A tryptophan, with its broad aromatic ring, sits on a helix at the site where this nanobody is modelled to bind. The target is a winged helix-turn-helix domain-containing protein from Thermodesulfobacteriota.

Target sequence: MDSKSDRQMNVGLERNTALKALRSARKTSIALATETVKRQRREIQAILGVLEKSSATVPEVSAATGIPSALVLWYVAALKKYGKVAEAEKEEGYFRYRSIALAKESVAEGETT

Starting nanobody: QVQLQESGGGLVQAGGSLRLSCAASGTGALLGPRGWYRQAPGKERELVAGILLFGIAFYADSVKSRFTISRDNAKNTVYLQMNSLKPEDTAVYYCAAYVYVYTPRMYWGQGTQVTVSS

Folding the sequences together gives this model.
């Protein structure tokens, strides 16, 4: 066998092995990011679902959703930045939060009787 | 298993600045919620700042415009630049990461003391 041909075949085999590893690592990274976004969306929907029914404090949202209160704090701060929730009065050291969409809906329903 | 290590705390005079760092180890890139919380004696732990994977940040009203959260994904590190410090910023500062894989859980650093003298 030609030693130059053997060397080229070995380099090609090592390159193919490296490409497979890079593709596998990239596929894993994309899947992890996709799962993270999916779980964040689900938790945001759960928090908004509670707040659309009535205003609530962080401990009340945590109890209703099973999401740790520190993470609920993180989410409501993010949702406030994006205009999805608002702070209302403070009760015993905790803000009550409400959905912005609930506030619009409440005004519309208040005109009957 | 994730380990978080805070650094950069200390004593500073009012009006001064500090930069906190939170390095993560024990796993690859952290993709979930990252943030800084603080707890003063006799008070509940409160969120100071949070950051999304791609750098979008949000803040407690009490620290907005004075504090800046940032991240370096290559170093798996989150920073908190604290400017115009006030005595009411005195607290133990904790970094946190929420991990979604397998059993979702919140990971905490051990805390770093920040003391702002008047």
């Amino acid at each position: 066998m030609d030693s130059k041909s053997d060397r080229q075949m070995n380099v090609g085999l090592e390159r193919n092995t490296a490409l497979k590893a890079l593709r596998s690592a990239r596929k894993t990274s994309i899947a992890l990011a996709t799962e993270t976004v999916k779980r964040q969306r689900r938790e945001i929907q759960a928090i908004l679902g509670v707040l659309e029914k009535s205003s609530a404090t962080v401990p009340e949202v945590s109890a209703a959703t099973g999401i740790p209160s520190a993470l609920v704090l993180w989410y409501v701060a993010a949702l406030k930045k994006y205009g999805k929730v608002a702070e209302a009065e403070k009760e015993e050291g905790y803000f009550r939060y409400r959905s912005i969409a609930l506030a619009k809906e409440s005004v519309a329903e208040g005109e009957t009787t | 298993q994730v380990q978080l290590q805070e650094s950069g705390g200390g004593l500073v005079q009012a009006g001064g600045s500090l930069r906190l760092s939170c390095a993560a180890s024990g796993t690859g890139a952290l993709l979930g919620p990252r943030g800084w919380y603080r707890q003063a004696p006799g008070k509940e732990r409160e969120l100071v700042a949070g950051i999304l994977l791609f750098g979008i940040a949000f803040y407690a009203d009490s620290v907005k415009s004075r504090f800046t959260i940032s991240r370096d994904n290559a170093k798996n590190t989150v920073y908190l630049q604290m400017n115009s410090l006030k005595p009411e910023d005195t607290a133990v500062y904790y970094c946190a990461a929420y991990v979604y894989v397998y059993t979702p859980r919140m990971y905490w650093g051990q805390g770093t003391q920040v003391t702002v003298s008047s």

All structures and outcomes here are computed predictions, and real binding may differ. Residues are numbered sequentially along each chain, not by an antibody scheme. Changes are always in the binder, whose binding loops are CDR1, CDR2 and CDR3. The starting design serves as the first lead.

## Candidate 1

Q: In CDR3, Tyr98 rests on target Leu71, while Tyr100 lies against target Thr36, Arg39, Gln40 and Glu43 and hydrogen-bonds to Glu43 and Tyr75. Binder Gly28 and Val99 make no steady contact. Does G28D/Y98R/V99S/Y100L render the binder less effective?

A: Yes, it is predicted to be far less effective. No reliable pose emerges. Removing two contacting rings may be costly, but no single change can be blamed.

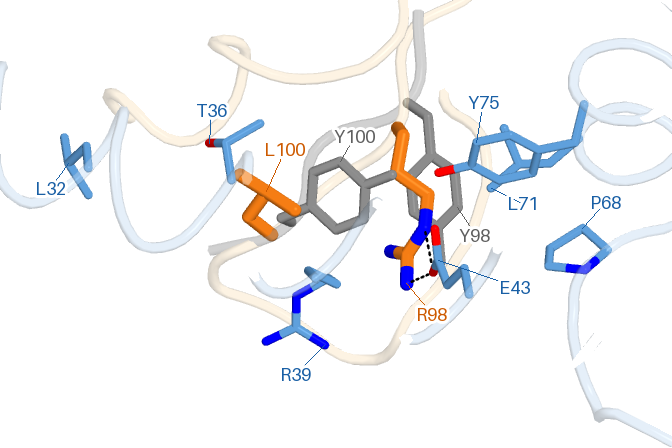
Y100L and Y98R, with old side chains gray and new ones orange, near target Arg39, Glu43 and Leu71 in blue. The close-ups each come from a single predicted structure, whose polar contacts are dashed; the text follows the consensus of the predictions, so the two can differ.

## Candidate 2

Q: Besides its side-chain bonds to target Glu43 and Tyr75, binder Tyr100 bonds to target Arg39 through its backbone. Is binding preserved with Y100L alone?

A: No, predicted binding is greatly reduced, and the binder cannot be placed with confidence. Leucine lacks tyrosine's ring and hydroxyl, which the starting design, with its other residues unchanged, seems to need.

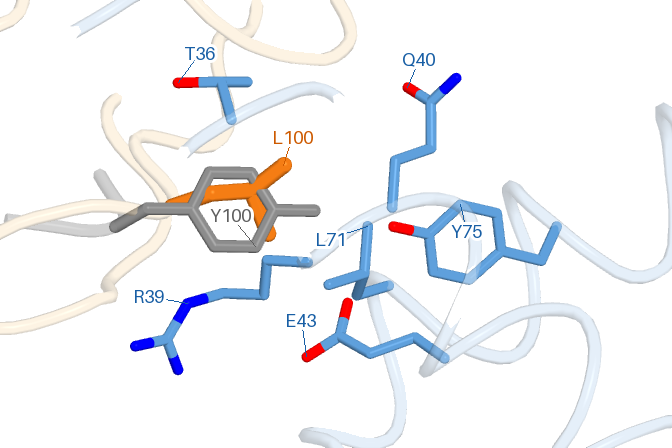
Y100L beside target Arg39, Glu43 and Tyr75.

## Candidate 3

Q: Phe58 in CDR2 covers target Trp74, Ala77, Ala78 and Lys81. Binder Gly50 grazes Trp74, Tyr100 holds the helix around Arg39, and Tyr102 has no steady partner. Does G50Y/F58L/Y100M/Y102D undermine what the current lead does well?

A: Yes, it severely undermines predicted binding. With no dependable pose, crowding at position 50 and lost aromatic packing are only possible causes.

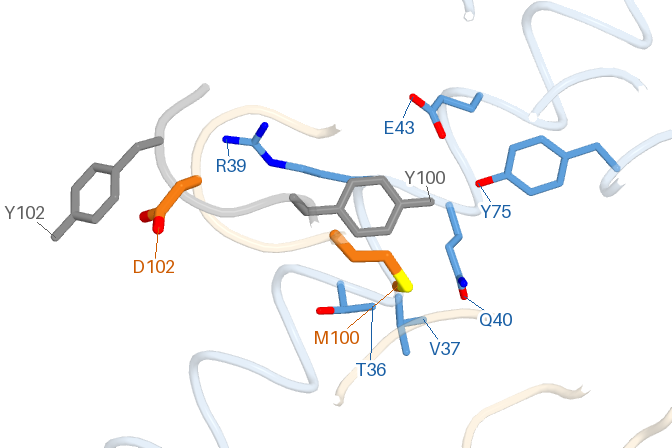
Y100M and Y102D, laid onto the earlier design's pose, near target Arg39, Gln40 and Glu43.

## Candidate 4

Q: Arg34 in CDR1 makes a backbone hydrogen bond to target Trp74, and Ile56 in CDR2 touches target Tyr82. Binder Tyr100 bonds to Glu43 and Tyr75, while binder Tyr102 is unengaged. If we swap in R34M/I56M/Y100L/Y102G, does the binder hold on any differently?

A: Yes, it is predicted to hold on better, and it becomes the current lead. The pose shifts. Leu100 keeps target Thr36, Arg39 and Gln40, Gly102 adds a backbone bond to Arg39, Met56 reaches Ala78 as well as Tyr82, and Met34 only brushes Trp74. Framework Tyr37 leaves target Ala70 to pack against and hydrogen-bond to Trp74.

Since Y100L alone fares badly, its companions appear to compensate. Glycine's flexibility may let CDR3 settle differently, though its contribution is not isolated.

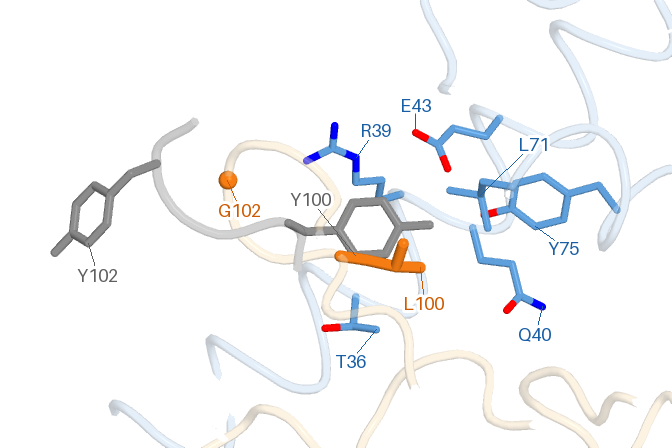
Y100L and Y102G beside target Thr36, Arg39 and Gln40.

## Candidate 5

Q: In CDR2, Leu53 now touches target Thr36, Val37 and Gln40, Phe54 touches Val37, and Phe58 covers Trp74, Ala77 and Ala78. Binder Leu100 lies along Thr36, Arg39 and Gln40. Is L53F/F54R/F58T/L100F worse at binding than the current lead?

A: Yes, far worse in the prediction. Phe100 reaches target Glu43 and Phe53 reaches Ala33, while Arg54 stays on Val37. However, Thr58 loses Trp74, and binder Gly102 loses its bond to Arg39. Small, polar threonine probably replaces the ring poorly, although any of the changes may contribute.

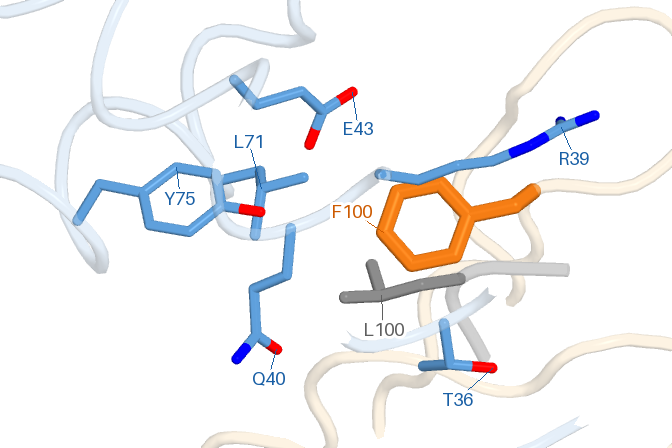
L100F beside target Arg39, Gln40 and Glu43.

## Candidate 6

Q: Tyr98 in CDR3 sits against target Ala70, Leu71 and Trp74 and hydrogen-bonds to the Leu71 backbone. Does Y98H weaken the interaction?

A: No, the modelled interaction tightens, and this becomes the current lead. His98 keeps the same packing partners without the hydrogen bond. Binder Leu100 gains target Leu71 and binder Ala29 gains Leu32, while some other contacts lapse, including binder Ala57's bond to Lys81. A ring without tyrosine's projecting hydroxyl may fit this spot more comfortably.

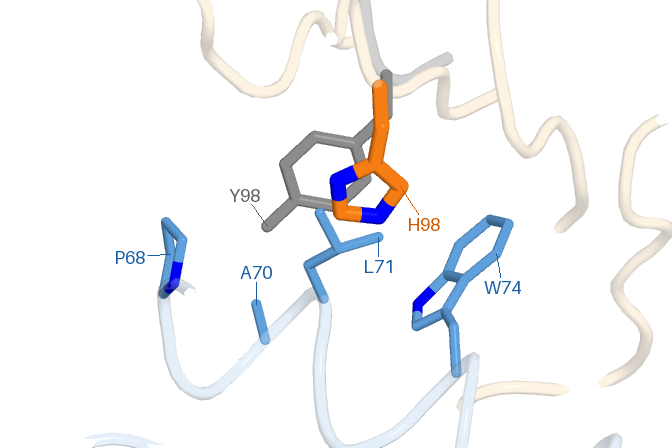
Y98H beside target Ala70, Leu71 and Trp74.

## Candidate 7

Q: In CDR1, Gly32 skims target Thr36 and Pro33 rests on Leu71 and Trp74. In CDR2, Phe54 meets target Val37 and the Ala57 backbone bonds to Tyr82. Does G32Y/P33L/F54L/A57T render the binder less effective?

A: Yes, it is expected to be much less effective. Yet Tyr32 adds hydrogen bonds to target Gln40 and Glu43, Leu33 keeps proline's partners, Leu54 reaches Gln40 and Arg41, and Thr57 bonds to Lys81. Despite a few losses elsewhere, the contacts do not explain the result. Replacing glycine and proline may strain the loop.

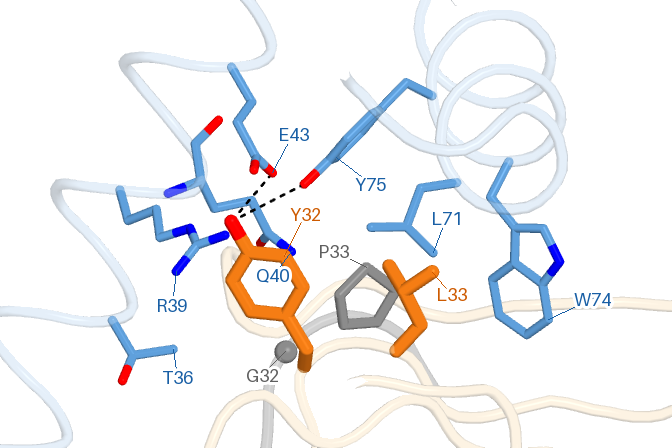
G32Y and P33L near target Gln40, Glu43, Leu71 and Trp74.

## Candidate 8

Q: Leu100 in CDR3 nestles among target Thr36, Arg39, Gln40 and Leu71. Is binding preserved in the L100K variant?

A: No, predicted binding is reduced. Lys100 forms a salt bridge with target Glu43, but it keeps only Arg39 as a packing partner and loses the backbone bond to it. The charge pair apparently does not repay the lost fit.

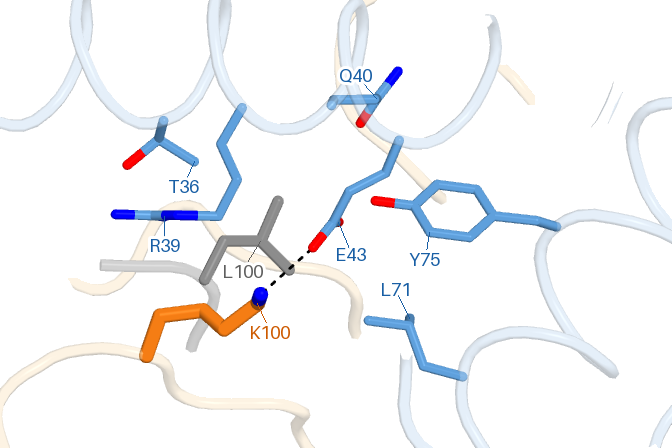
L100K beside target Arg39 and Glu43.

## Candidate 9

Q: Binder Pro33 and His98 both press on target Leu71 and Trp74. Gly35 in CDR1 grazes Trp74, and Gly55 in CDR2 makes a backbone bond to Tyr82. Does P33G/G35D/G55N/H98N undermine the current lead's strengths?

A: Yes, computed binding falls steeply, leaving no trustworthy pose. Removing rings and adding a charge beside Trp74 plausibly spoils a largely nonpolar patch, but the effects cannot be separated.

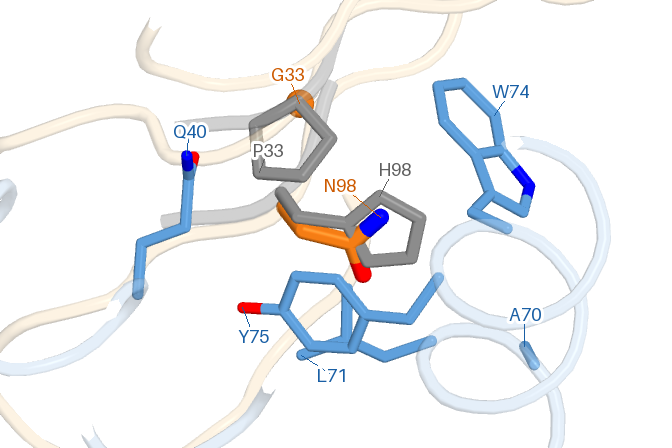
H98N and P33G, laid onto the earlier design's pose, near target Ala70, Leu71 and Trp74.

## Candidate 10

Q: Binder Leu100 spans from target Thr36, Arg39 and Gln40 on one helix to Leu71 on another. If we swap in L100V, does the binder hold on any differently?

A: Yes, it is predicted to lose much of its hold. Val100 retains Thr36 and Arg39, including the backbone bond, but misses Gln40 and Leu71. Valine is also hydrophobic but one carbon shorter, so reach seems to matter.

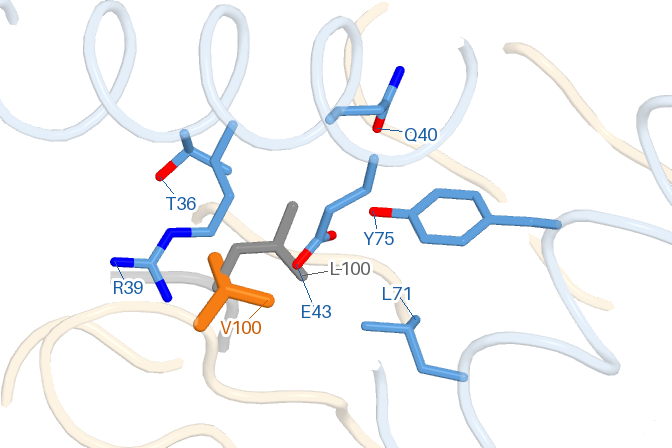
L100V beside target Thr36, Arg39, Gln40 and Leu71.

## Candidate 11

Q: Leu30 in CDR1 touches target Ala33 and bonds through its backbone to Thr36. In CDR2, Gly50 brushes target Trp74, Leu53 covers Thr36 and Val37, and Gly55 bonds to Tyr82. Is L30V/G50R/L53I/G55K worse at binding than the current lead?

A: Yes, it is predicted to be much worse, and its placement is uncertain. Long, charged side chains may not fit where the glycines sit, though the altered leucines could also matter.

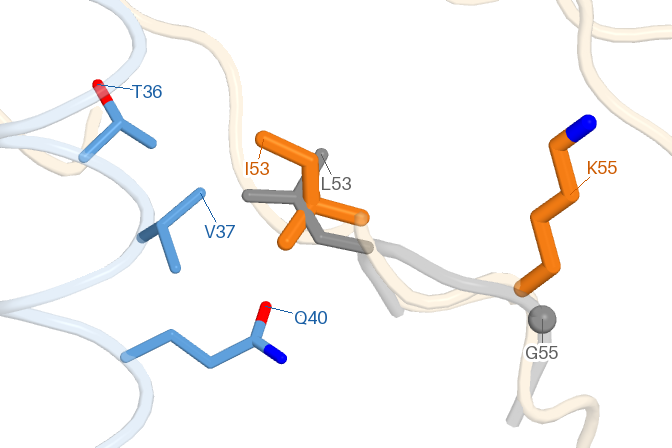
L53I and G55K, laid onto the earlier design's pose, with target Thr36, Val37 and Gln40.

## Candidate 12

Q: Binder Leu31 and Gly32 lightly touch target Thr36, Gly55 bonds to target Tyr82, and Val101 in CDR3 rests on target Glu35. Does L31F/G32Q/G55D/V101T weaken the interaction?

A: Yes, it greatly weakens the modelled interaction. No pose is firm enough to show why. Glycine allows backbone angles that other residues resist, so replacing two may distort the loops.

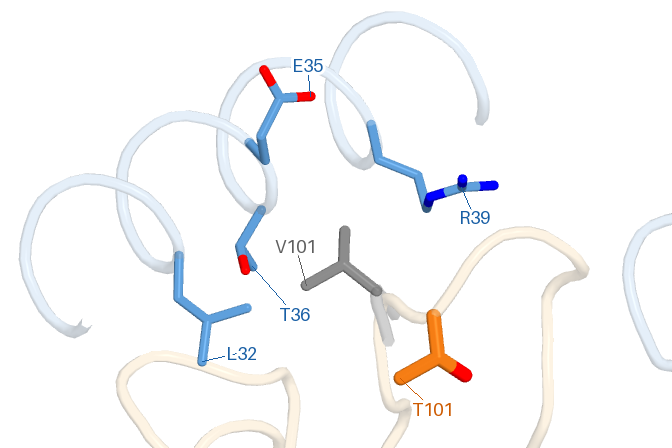
V101T near target Leu32, Glu35 and Thr36.

## Candidate 13

Q: Binder Leu30 contacts target Ala33 and Thr36, and binder Ala57 bonds to Tyr82. In CDR3, Val101 meets target Glu35, while Pro104 hardly reaches Arg39. Does L30F/A57T/V101L/P104Y render the binder less effective?

A: No, it is predicted to be more effective, and it becomes the current lead. Tyr104 hydrogen-bonds to target Glu43 and lies against Ile67, Pro68 and Leu71. Leu101 spreads over target Leu32, Glu35 and Thr36, and Thr57 adds backbone and side-chain bonds to Lys81. Phe30 has no lasting contact.

The larger CDR3 side chains probably help by covering more surface, with tyrosine suiting a patch that is part nonpolar and part acidic. The credit still belongs to the whole set.

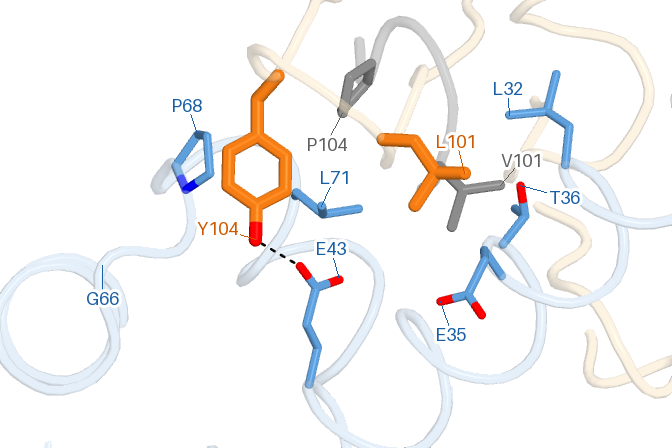
P104Y and V101L near target Leu32, Glu35, Glu43 and Pro68.

## Candidate 14

Q: Binder Gly28 has no steady partner, and Phe54 touches target Val37. In CDR3, His98 meets target Ala70, Leu71 and Trp74, and Leu101 covers Leu32, Glu35 and Thr36. Is binding preserved in G28I/F54L/H98F/L101G?

A: Yes, predicted binding is essentially preserved, though the changes are not carried forward. Phe98 and Leu54 keep their predecessors' partners, and Ile28 stays unengaged. Gly101 trades packing for a backbone bond to target Arg39, while binder Leu100 loses Leu71. Position 98 seems to accept another ring of modest size, although gains and losses could be cancelling.

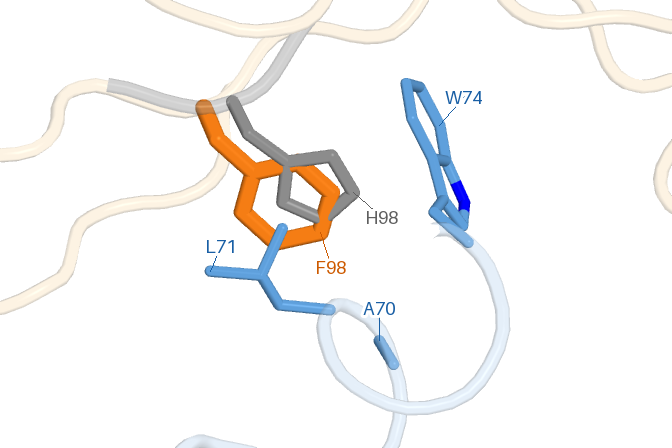
H98F beside target Ala70, Leu71 and Trp74.

## Candidate 15

Q: Binder Leu100 still contacts target Thr36, Arg39, Gln40 and Leu71. Does L100G undermine what the current lead does well?

A: Yes, it badly undermines expected binding. Gly100 keeps only the backbone bond to Arg39, and neighbouring Leu101 loses target Glu35. The side chain's packing appears essential here, and glycine may also loosen the loop.

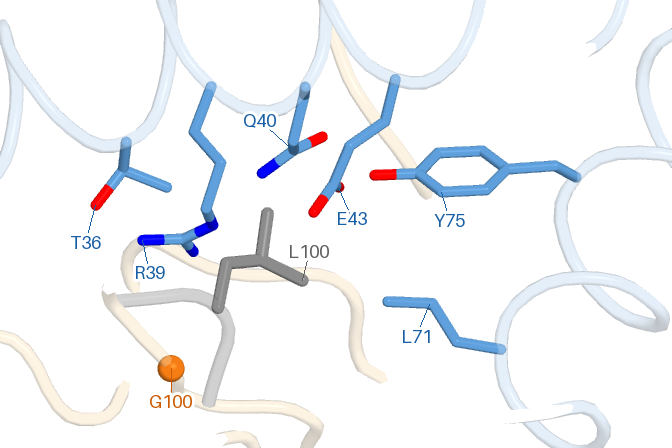
L100G beside target Thr36, Arg39, Gln40 and Leu71.

## Candidate 16

Q: Binder Gly55 and Gly102 just graze target Tyr82 and Arg39, respectively. Binder His98 rests on the Trp74 patch, and Tyr104 links target Glu43 with Ile67, Pro68 and Leu71. If we swap in G55D/H98R/G102S/Y104L, does the binder hold on any differently?

A: Yes, its predicted hold drops sharply, with no credible pose. Leucine cannot make tyrosine's hydrogen bond, and charged arginine may suit the Trp74 patch poorly, but the lost glycines could matter too.

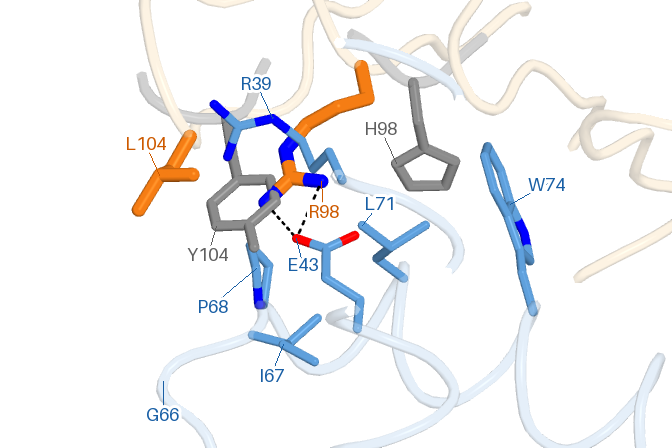
Y104L and H98R near target Glu43, Pro68, Leu71 and Trp74.

## Candidate 17

Q: Binder Gly35 skims target Trp74, and Phe58 covers Trp74, Ala77 and Ala78. Binder Leu53 and Leu101 lie along the target helix carrying Thr36. Is G35A/L53I/F58V/L101P worse at binding than the current lead?

A: Yes, far worse by prediction, and its contacts cannot be read reliably. Valine offers less surface than phenylalanine, and proline may bend CDR3 unfavorably, though neither is tested alone.

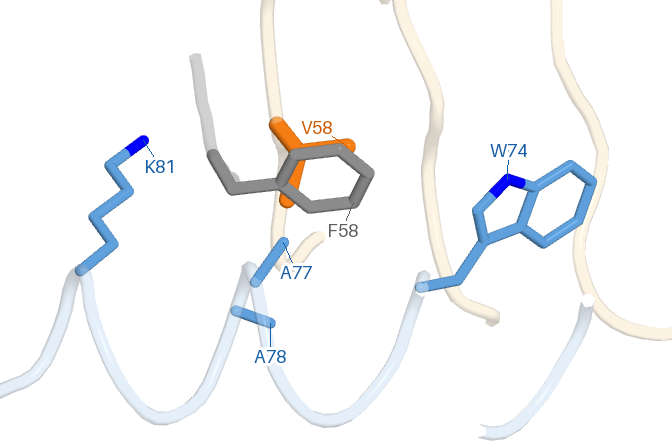
F58V near target Trp74, Ala77 and Ala78.

## What the target wants

The best design overall is candidate 13, which carries L30F/R34M/I56M/A57T/Y98H/Y100L/V101L/Y102G/P104Y. It is predicted to bind far better than the start, with a confidently modelled interface.

Final sequence: QVQLQESGGGLVQAGGSLRLSCAASGTGAFLGPMGWYRQAPGKERELVAGILLFGMTFYADSVKSRFTISRDNAKNTVYLQMNSLKPEDTAVYYCAAHVLLGTYRMYWGQGTQVTVSS

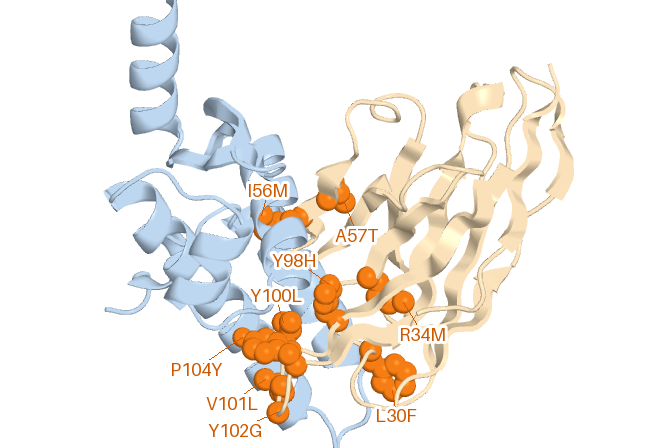
The final complex, with the target pale blue, the binder pale orange and side chains that differ from the start as orange spheres.

The predictions favor surrounding target Trp74 with rings and nonpolar side chains, including binder Pro33, Tyr37, Leu47, Phe58 and Met106. At position 98 they favor histidine over tyrosine, with phenylalanine a plausible alternative.

Along the target helix from Leu32 to Glu43, the clearest preference in the final pose is for leucine at binder position 100, long enough to reach Gln40 and Leu71. Binder Leu53 and Leu101 extend that packing, although Leu101 seems replaceable, and Tyr104 supplies both a ring and a hydrogen bond to Glu43. At target Lys81 and Tyr82, the favored design uses Met56 for packing and Thr57 for hydrogen bonds.

The predictions argue against shortening Leu100 or trading it for a salt bridge. Less certainly, because these changes come only in groups, they disfavor shrinking Phe58, putting arginine or asparagine at 98, and replacing binder glycines 32, 35, 50 and 55. These preferences depend on context: Leu100 is costly alone in the starting design, yet central once accompanying changes are in place and the pose has shifted.